# Fitting a minibinder around a loop tryptophan

A tryptophan sits in a long surface loop of the target, a DUF2513 domain-containing protein from Pseudomonas. Together with a tyrosine on a nearby helix, it offers an aromatic patch amid charged and polar side chains. A 94-residue helical minibinder against this site was altered step by step, each time starting from the parent, the best design up to that point. All structures and binding outcomes here were computed, and none was measured.

Target sequence: MRRNKDIALQLLNILAEEPGGFAIQRYELRQEFVNSALSSGLGISDLRRVADYHLHILETAGFVKLTKDEEIKGWSQSDYFQMTWAGHDYLECNSPGYIPEK

Starting binder: SKVEKLRRMIAFFFSPRVRASNEKVIAKIREKYEKYKNLGKEGAVKFAKEGIRLMAIEALGFPEDEVEAMIEQLSDEELEEVAKAFAEGLKAAQ

In the starting model, binder residues M9, F62, E66 and M70 surrounded that tryptophan, target W75, while binder M9, F12 and F62 met target Y27. Around this patch, binder K5, R8 and R17 formed salt bridges with target D69, E28 and E32, respectively.

## Step 1: F62→Y

Binder F62, in the loop between helices 3 and 4, lay against target Y27, W75 and Q77. The tyrosine variant was a poorer predicted binder, and the parent was kept. The model could not place this variant reliably, so there were no new contacts to interpret. One possibility is that the added hydroxyl found neither room nor a hydrogen-bond partner among the aromatic rings.

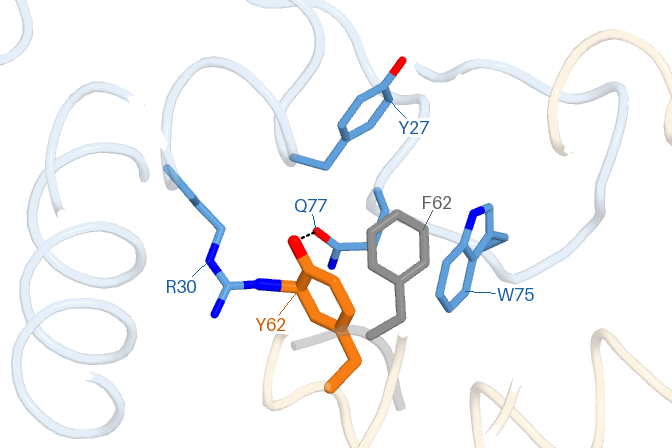
F62→Y, with the old side chain in gray, the new one in orange, and target Y27, R30, W75 and Q77 in blue. In every panel, a dashed line is a polar contact in that particular model; the description keeps to bonds found in a majority of the models.

## Step 2: F12→W

On binder helix 1, F12 rested on Y27, E28 and Q31 of a target helix. Tryptophan was predicted to improve binding, and this design became the parent.

W12 touched the same residues, and its larger ring probably covered them more fully. Elsewhere, binder L6 reached target W75, while binder V18, S21 and L60 lost interactions with target Q31.

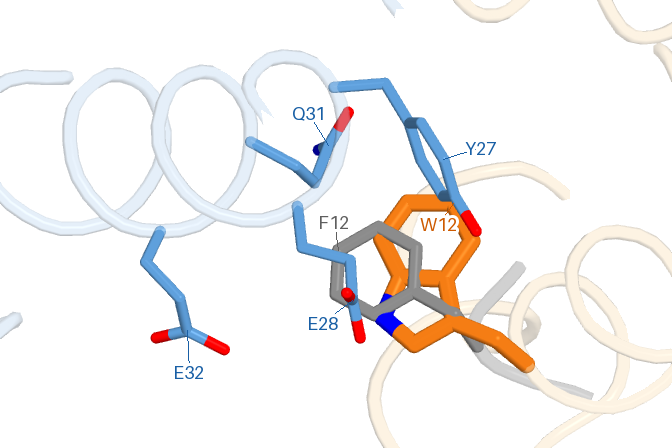
F12→W beside target Y27, E28, Q31 and E32.

## Step 3: D65→E

Binder D65, on helix 4, had no lasting contact with the target. Lengthening it to glutamate was predicted to be neutral, and the substitution was not retained. E65 found no partner either, as might be expected for a small extension that preserves charge. A backbone hydrogen bond from binder G61 to target R30 disappeared at no evident cost.

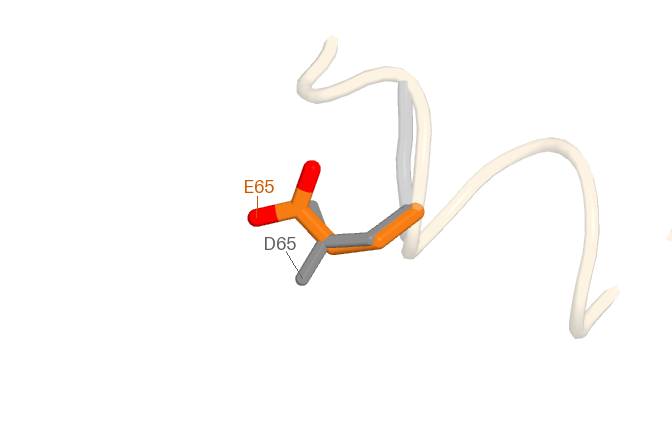
D65→E, with no target residue near enough to be drawn.

## Step 4: V67→I

V67, also on binder helix 4, only grazed target W75. With isoleucine there, the design was less likely to bind, by the model, so valine stayed.

I67 made fuller contact with W75, and the bond from binder G61 to target R30 was lost. That loss had been harmless in step 3, so the contacts do not readily explain the result. The extra methyl group may have crowded the residues already gathered around the tryptophan.

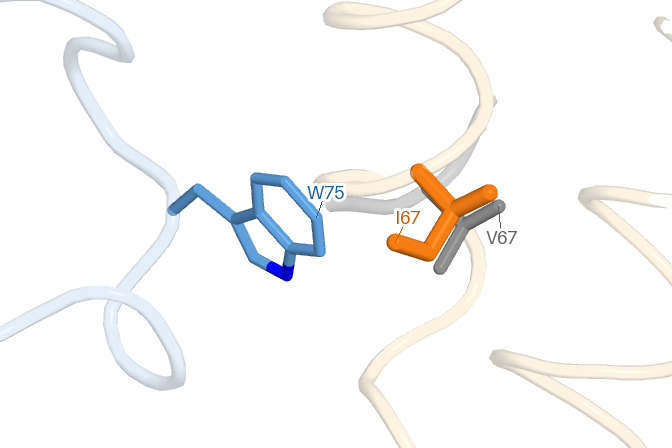
V67→I next to target W75.

## Step 5: S1→A

The binder's first residue, S1, made a backbone hydrogen bond to target E71. Alanine left predicted binding essentially unchanged, and the parent stood. A1 made the same bond, which suggests that the serine hydroxyl contributed little.

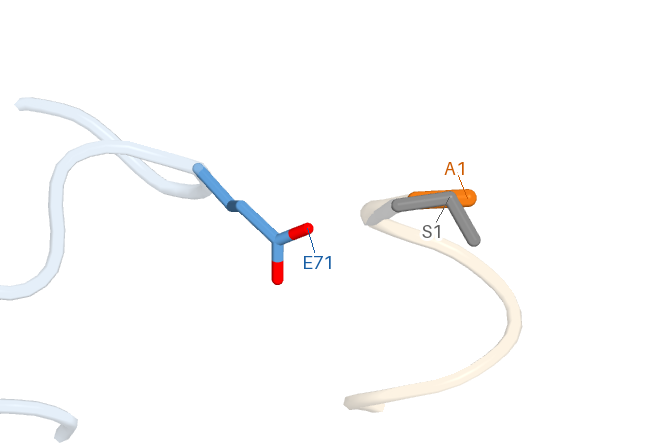
S1→A with target E71.

## Step 6: A59→K

On binder helix 3, A59 formed a hydrogen bond to target R48 through its backbone. Lysine was expected to reduce affinity and was dropped. The backbone bond survived, and binder L60 regained contact with target Q31, but the lysine side chain gained no partner. A long, positively charged group near an arginine may have been a cost with no return.

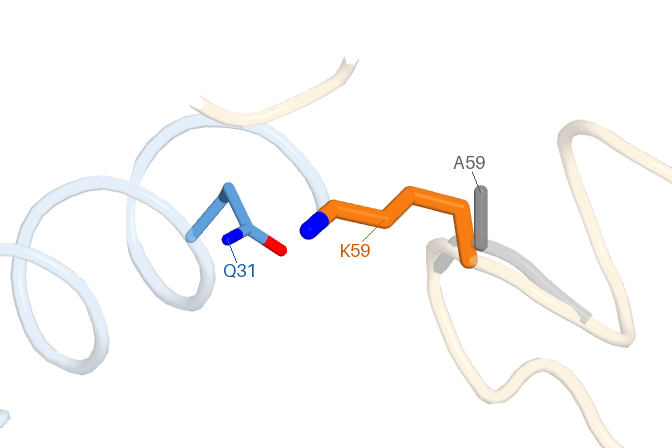
A59→K near target Q31.

## Step 7: L60→A

The next residue of binder helix 3, L60, made backbone hydrogen bonds to target R30 and R48. Trimming it to alanine was predicted to impair binding, and leucine remained.

A60 held on to R48 but not R30. Binder G61 also let go of target R30, and binder E66 left target G74, although binder Q73 gained a bond to the backbone of target K73. The leucine side chain may have helped hold the end of its helix in position.

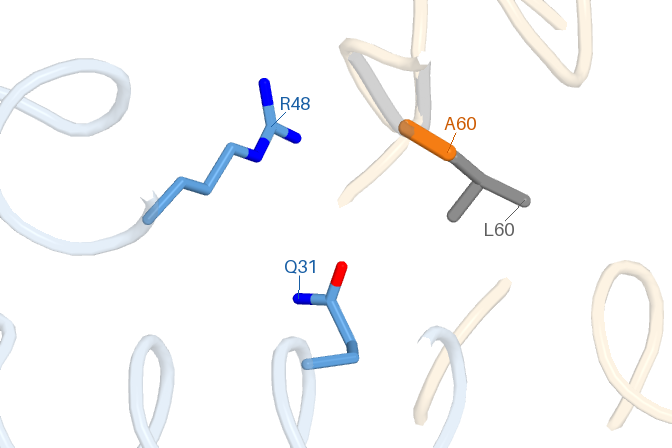
L60→A with target Q31 and R48.

## Step 8: L6→K

Binder L6, on helix 1, leaned against target W75. The lysine variant was about as likely to bind as the parent, by the model, and was not carried forward.

K6 only brushed target I72, W75 and S78. Binder K5 lost target I72 and Y80, and binder G61 lost target R30. In exchange, binder F62 reached target R30, and binder Q73 reached target I72 and K73. These shifts may have roughly cancelled.

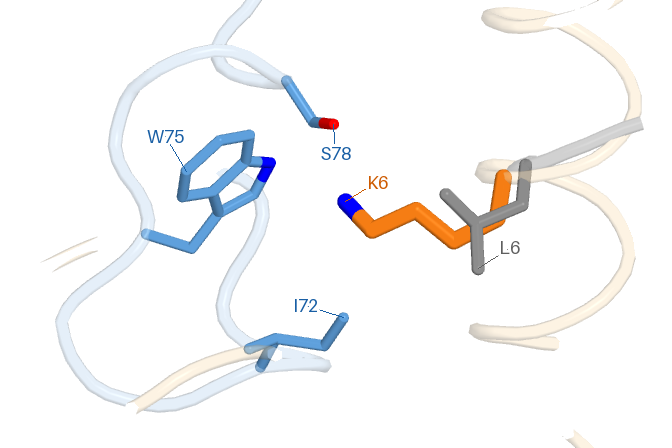
L6→K alongside target I72, W75 and S78.

## Step 9: K5→I + M9→K

Both substitutions fell on binder helix 1. K5 had lain along target D69, E71 and I72, forming salt bridges with the acids and a hydrogen bond to target Y80. M9 had nestled against target Y27 and W75. The pair was predicted to be strongly deleterious, and the parent was kept.

No dependable bound structure emerged. Putting a charge at position 9, where it would have to shed water to enter the aromatic patch, is a plausible cause, but the two substitutions were not tested separately.

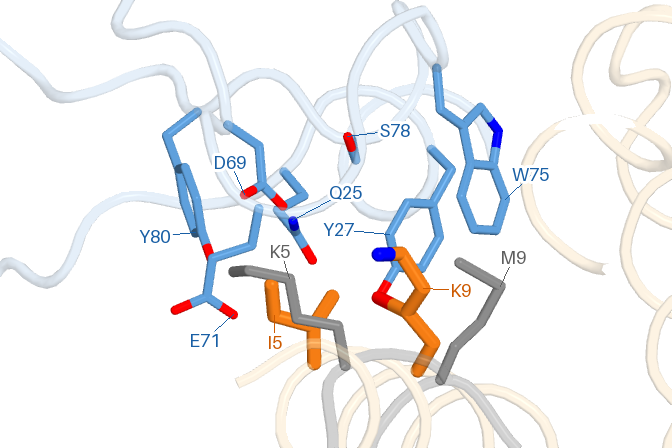
K5→I + M9→K among target Q25, Y27, D69, E71, W75, S78 and Y80.

## Step 10: S21→L + A59→E

S21, on binder helix 2, made only glancing contact with target Q31 and N35, while binder A59 had its backbone bond to target R48. Together the substitutions gave a poorer predicted binder, and neither was adopted.

The new contacts looked attractive and do not account for this. L21 settled against target N35 and L38, and E59 added a salt bridge to R48, with only the bond from binder G61 to target R30 lost. Alongside step 6, this hints that position 59 prefers a small residue to either charge, though L21 could also have been responsible.

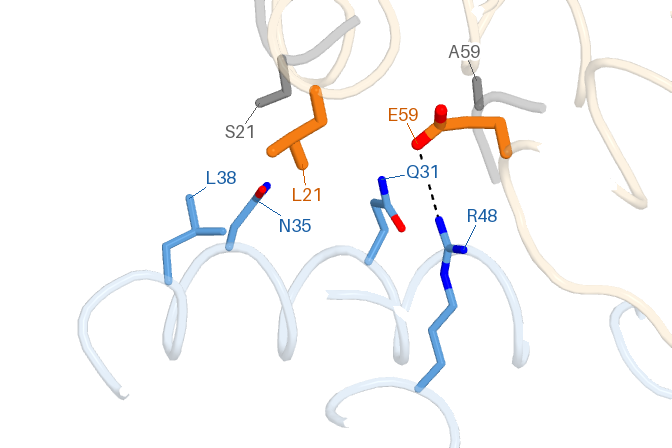
S21→L + A59→E with target Q31, N35, L38 and R48.

## Step 11: E66→L

From helix 4, binder E66 stretched over target G74 and W75 and formed hydrogen bonds to the backbone and side chain of target S76. Leucine was predicted to impair binding, so glutamate stayed.

L66 could not make those bonds and scarcely reached G74 and W75. Binder L60 and G61 also lost their backbone bonds to target R30. Glutamate probably suited this spot because its carbon stem could lie on the ring while its carboxylate held the loop.

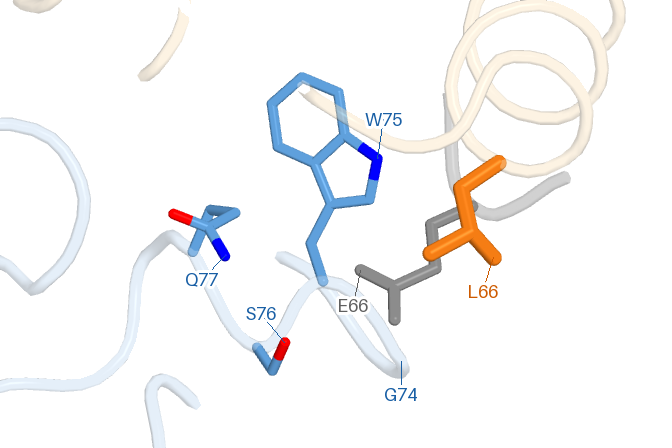
E66→L beside target G74, W75, S76 and Q77.

## Step 12: M9→I + G61→N

Binder M9 sat against target Y27 and W75, and G61, in the loop after binder helix 3, made its backbone bond to target R30. The double substitution produced a far better predicted binder, which became the parent.

I9 kept both aromatic contacts, while N61 traded R30 for a hydrogen bond to target S45. Binder R8 took over from K5 in bonding to target Y80, binder K2 and Q73 reached target E71 and I72, respectively, and binder L6 left W75. The stiffer isoleucine may have seated helix 1 better, and asparagine may have anchored the loop, but the gain cannot be assigned to either alone.

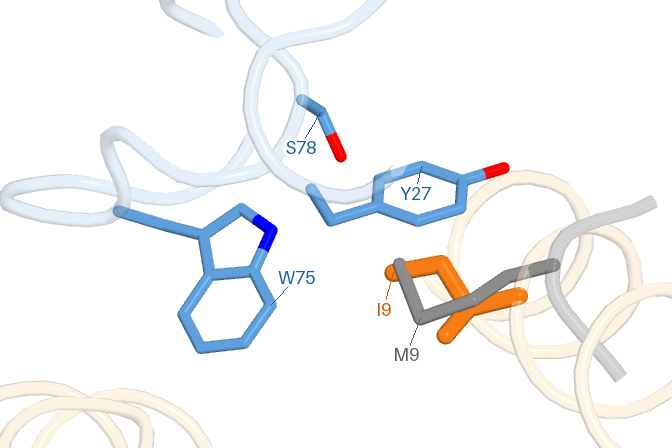
M9→I with target Y27, W75 and S78.

## Step 13: M70→Q + Q73→M

On binder helix 4, M70 covered target I72 and W75, while Q73 touched target I72 and K73 and bonded to the K73 backbone. Swapping the two was expected to reduce affinity, and the parent was retained.

Q70 kept the contacts of its position and picked up the K73 backbone bond, but M73 found no stable partner. Contacts along binder helix 1 also shifted. The original order probably matched the surface better, with the nonpolar residue on the tryptophan and the amide farther out.

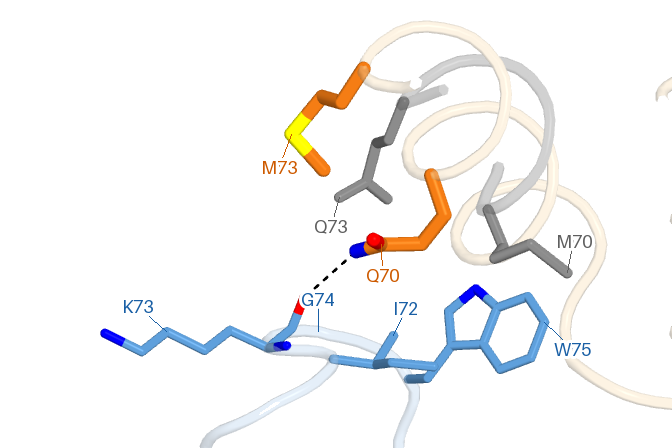
M70→Q + Q73→M along target I72, K73, G74 and W75.

## Step 14: K5→F + N61→G

In the parent, binder K5 touched target D69, E71 and I72, with a salt bridge to D69, and binder N61 bonded to target S45. Installing phenylalanine and restoring glycine made the design much less likely to bind, by the model. Both were discarded.

F5 contacted target Y27, I72, W75 and S78, while binder I9 lost W75 and binder K2 and R8 lost their bonds to target E71 and Y80. G61 merely skimmed target R30 and R48. The rigid ring may have displaced I9, the missing S45 bond may have mattered, or both.

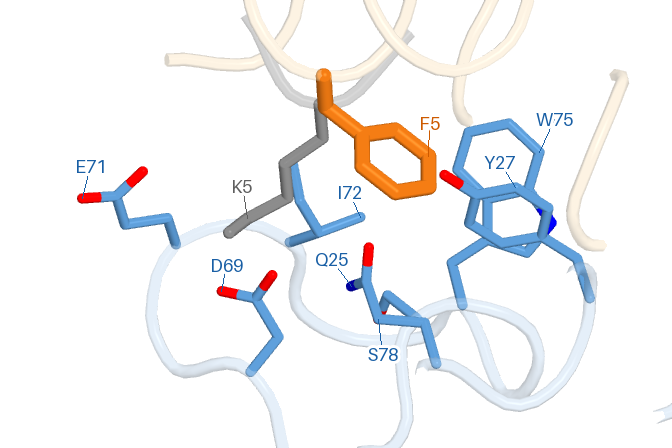
K5→F among target Q25, Y27, D69, E71, I72, W75 and S78.

## Step 15: K5→M

This step changed only binder K5, which lay against target D69, E71 and I72 and paired with the charge of D69. Methionine was expected to enhance affinity, and the variant became the parent.

M5 gave up D69, kept E71 and I72, and reached target W75 and S78. Binder V67 also closed on W75, while binder K2 lost its bond to E71 and Q73 slipped off I72. Nonpolar packing was apparently worth more here than the salt bridge. Unlike in step 14, binder I9 stayed on W75, perhaps because flexible methionine could fit beside it.

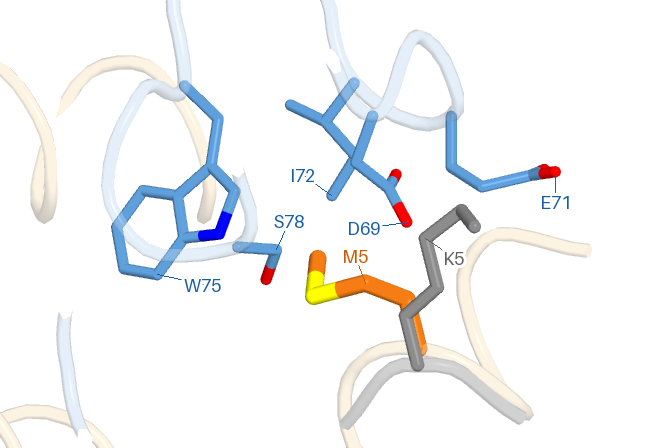
K5→M with target D69, E71, I72, W75 and S78.

## Step 16: P63→D

Binder P63, in the loop before helix 4, lightly touched target R48 and Q77. Aspartate was predicted to be deleterious, and proline was kept.

D63 formed no persistent contact, even with the oppositely charged R48. Binder E66 gained contact with target G74 but lost its hydrogen bond to target Q77. Proline's rigidity probably helped shape the loop that presents binder F62.

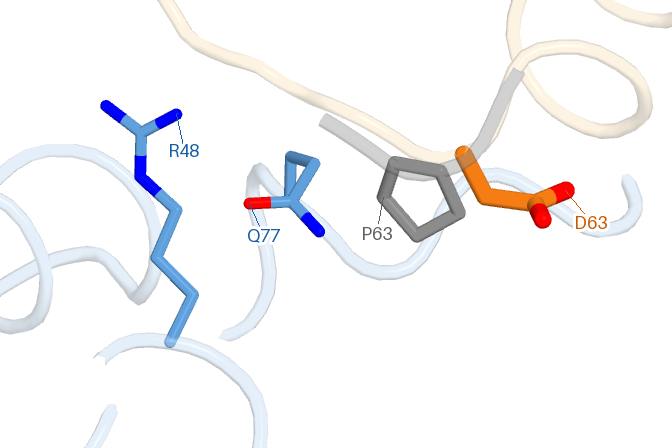
P63→D near target R48 and Q77.

## The resulting design

The best design came from step 15. It carried K5→M + M9→I + F12→W + G61→N and was a far better predicted binder than the starting sequence, with a confidently modelled interface.

Final binder: SKVEMLRRIIAWFFSPRVRASNEKVIAKIREKYEKYKNLGKEGAVKFAKEGIRLMAIEALNFPEDEVEAMIEQLSDEELEEVAKAFAEGLKAAQ

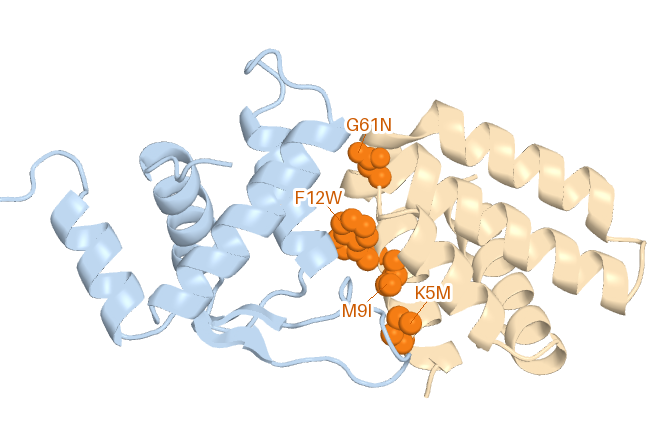
The whole final complex, with the target in pale blue, the binder in pale orange, and side chains that differ from the start as orange spheres.

## What this target wants from a binder

The predictions favored a close-fitting nonpolar surface around target W75 and Y27, built from binder M5, I9, F62, V67 and M70, with a broad tryptophan ring at position 12 across target Y27, E28 and Q31. M5 and W12 each helped as single substitutions, whereas I9 and N61 were supported as a pair.

At the rim, the favored design used polar side chains. Binder E66 bonded to target S76 and Q77, R8 to target Y80, R17 to target E32 and Q73 to the target K73 backbone, while N61 sat against target S45 and bonded through its backbone to target R48. The predictions also favored keeping binder A59, L60 and P63, probably for the local shape they maintain. Binder positions 1, 6 and 65 tolerated the substitutions tried.

By the model, the things to avoid were a hydroxyl on the ring at binder position 62, extra bulk at 67, a nonpolar replacement for E66 and lysine at 59. Lysine at 9, isoleucine or phenylalanine at 5, glutamate at 59 and glutamine at 70 were also suspect, though each was tested only alongside another substitution. Overall, the predictions favored a good fit around the aromatic patch over simply adding contacts or salt bridges.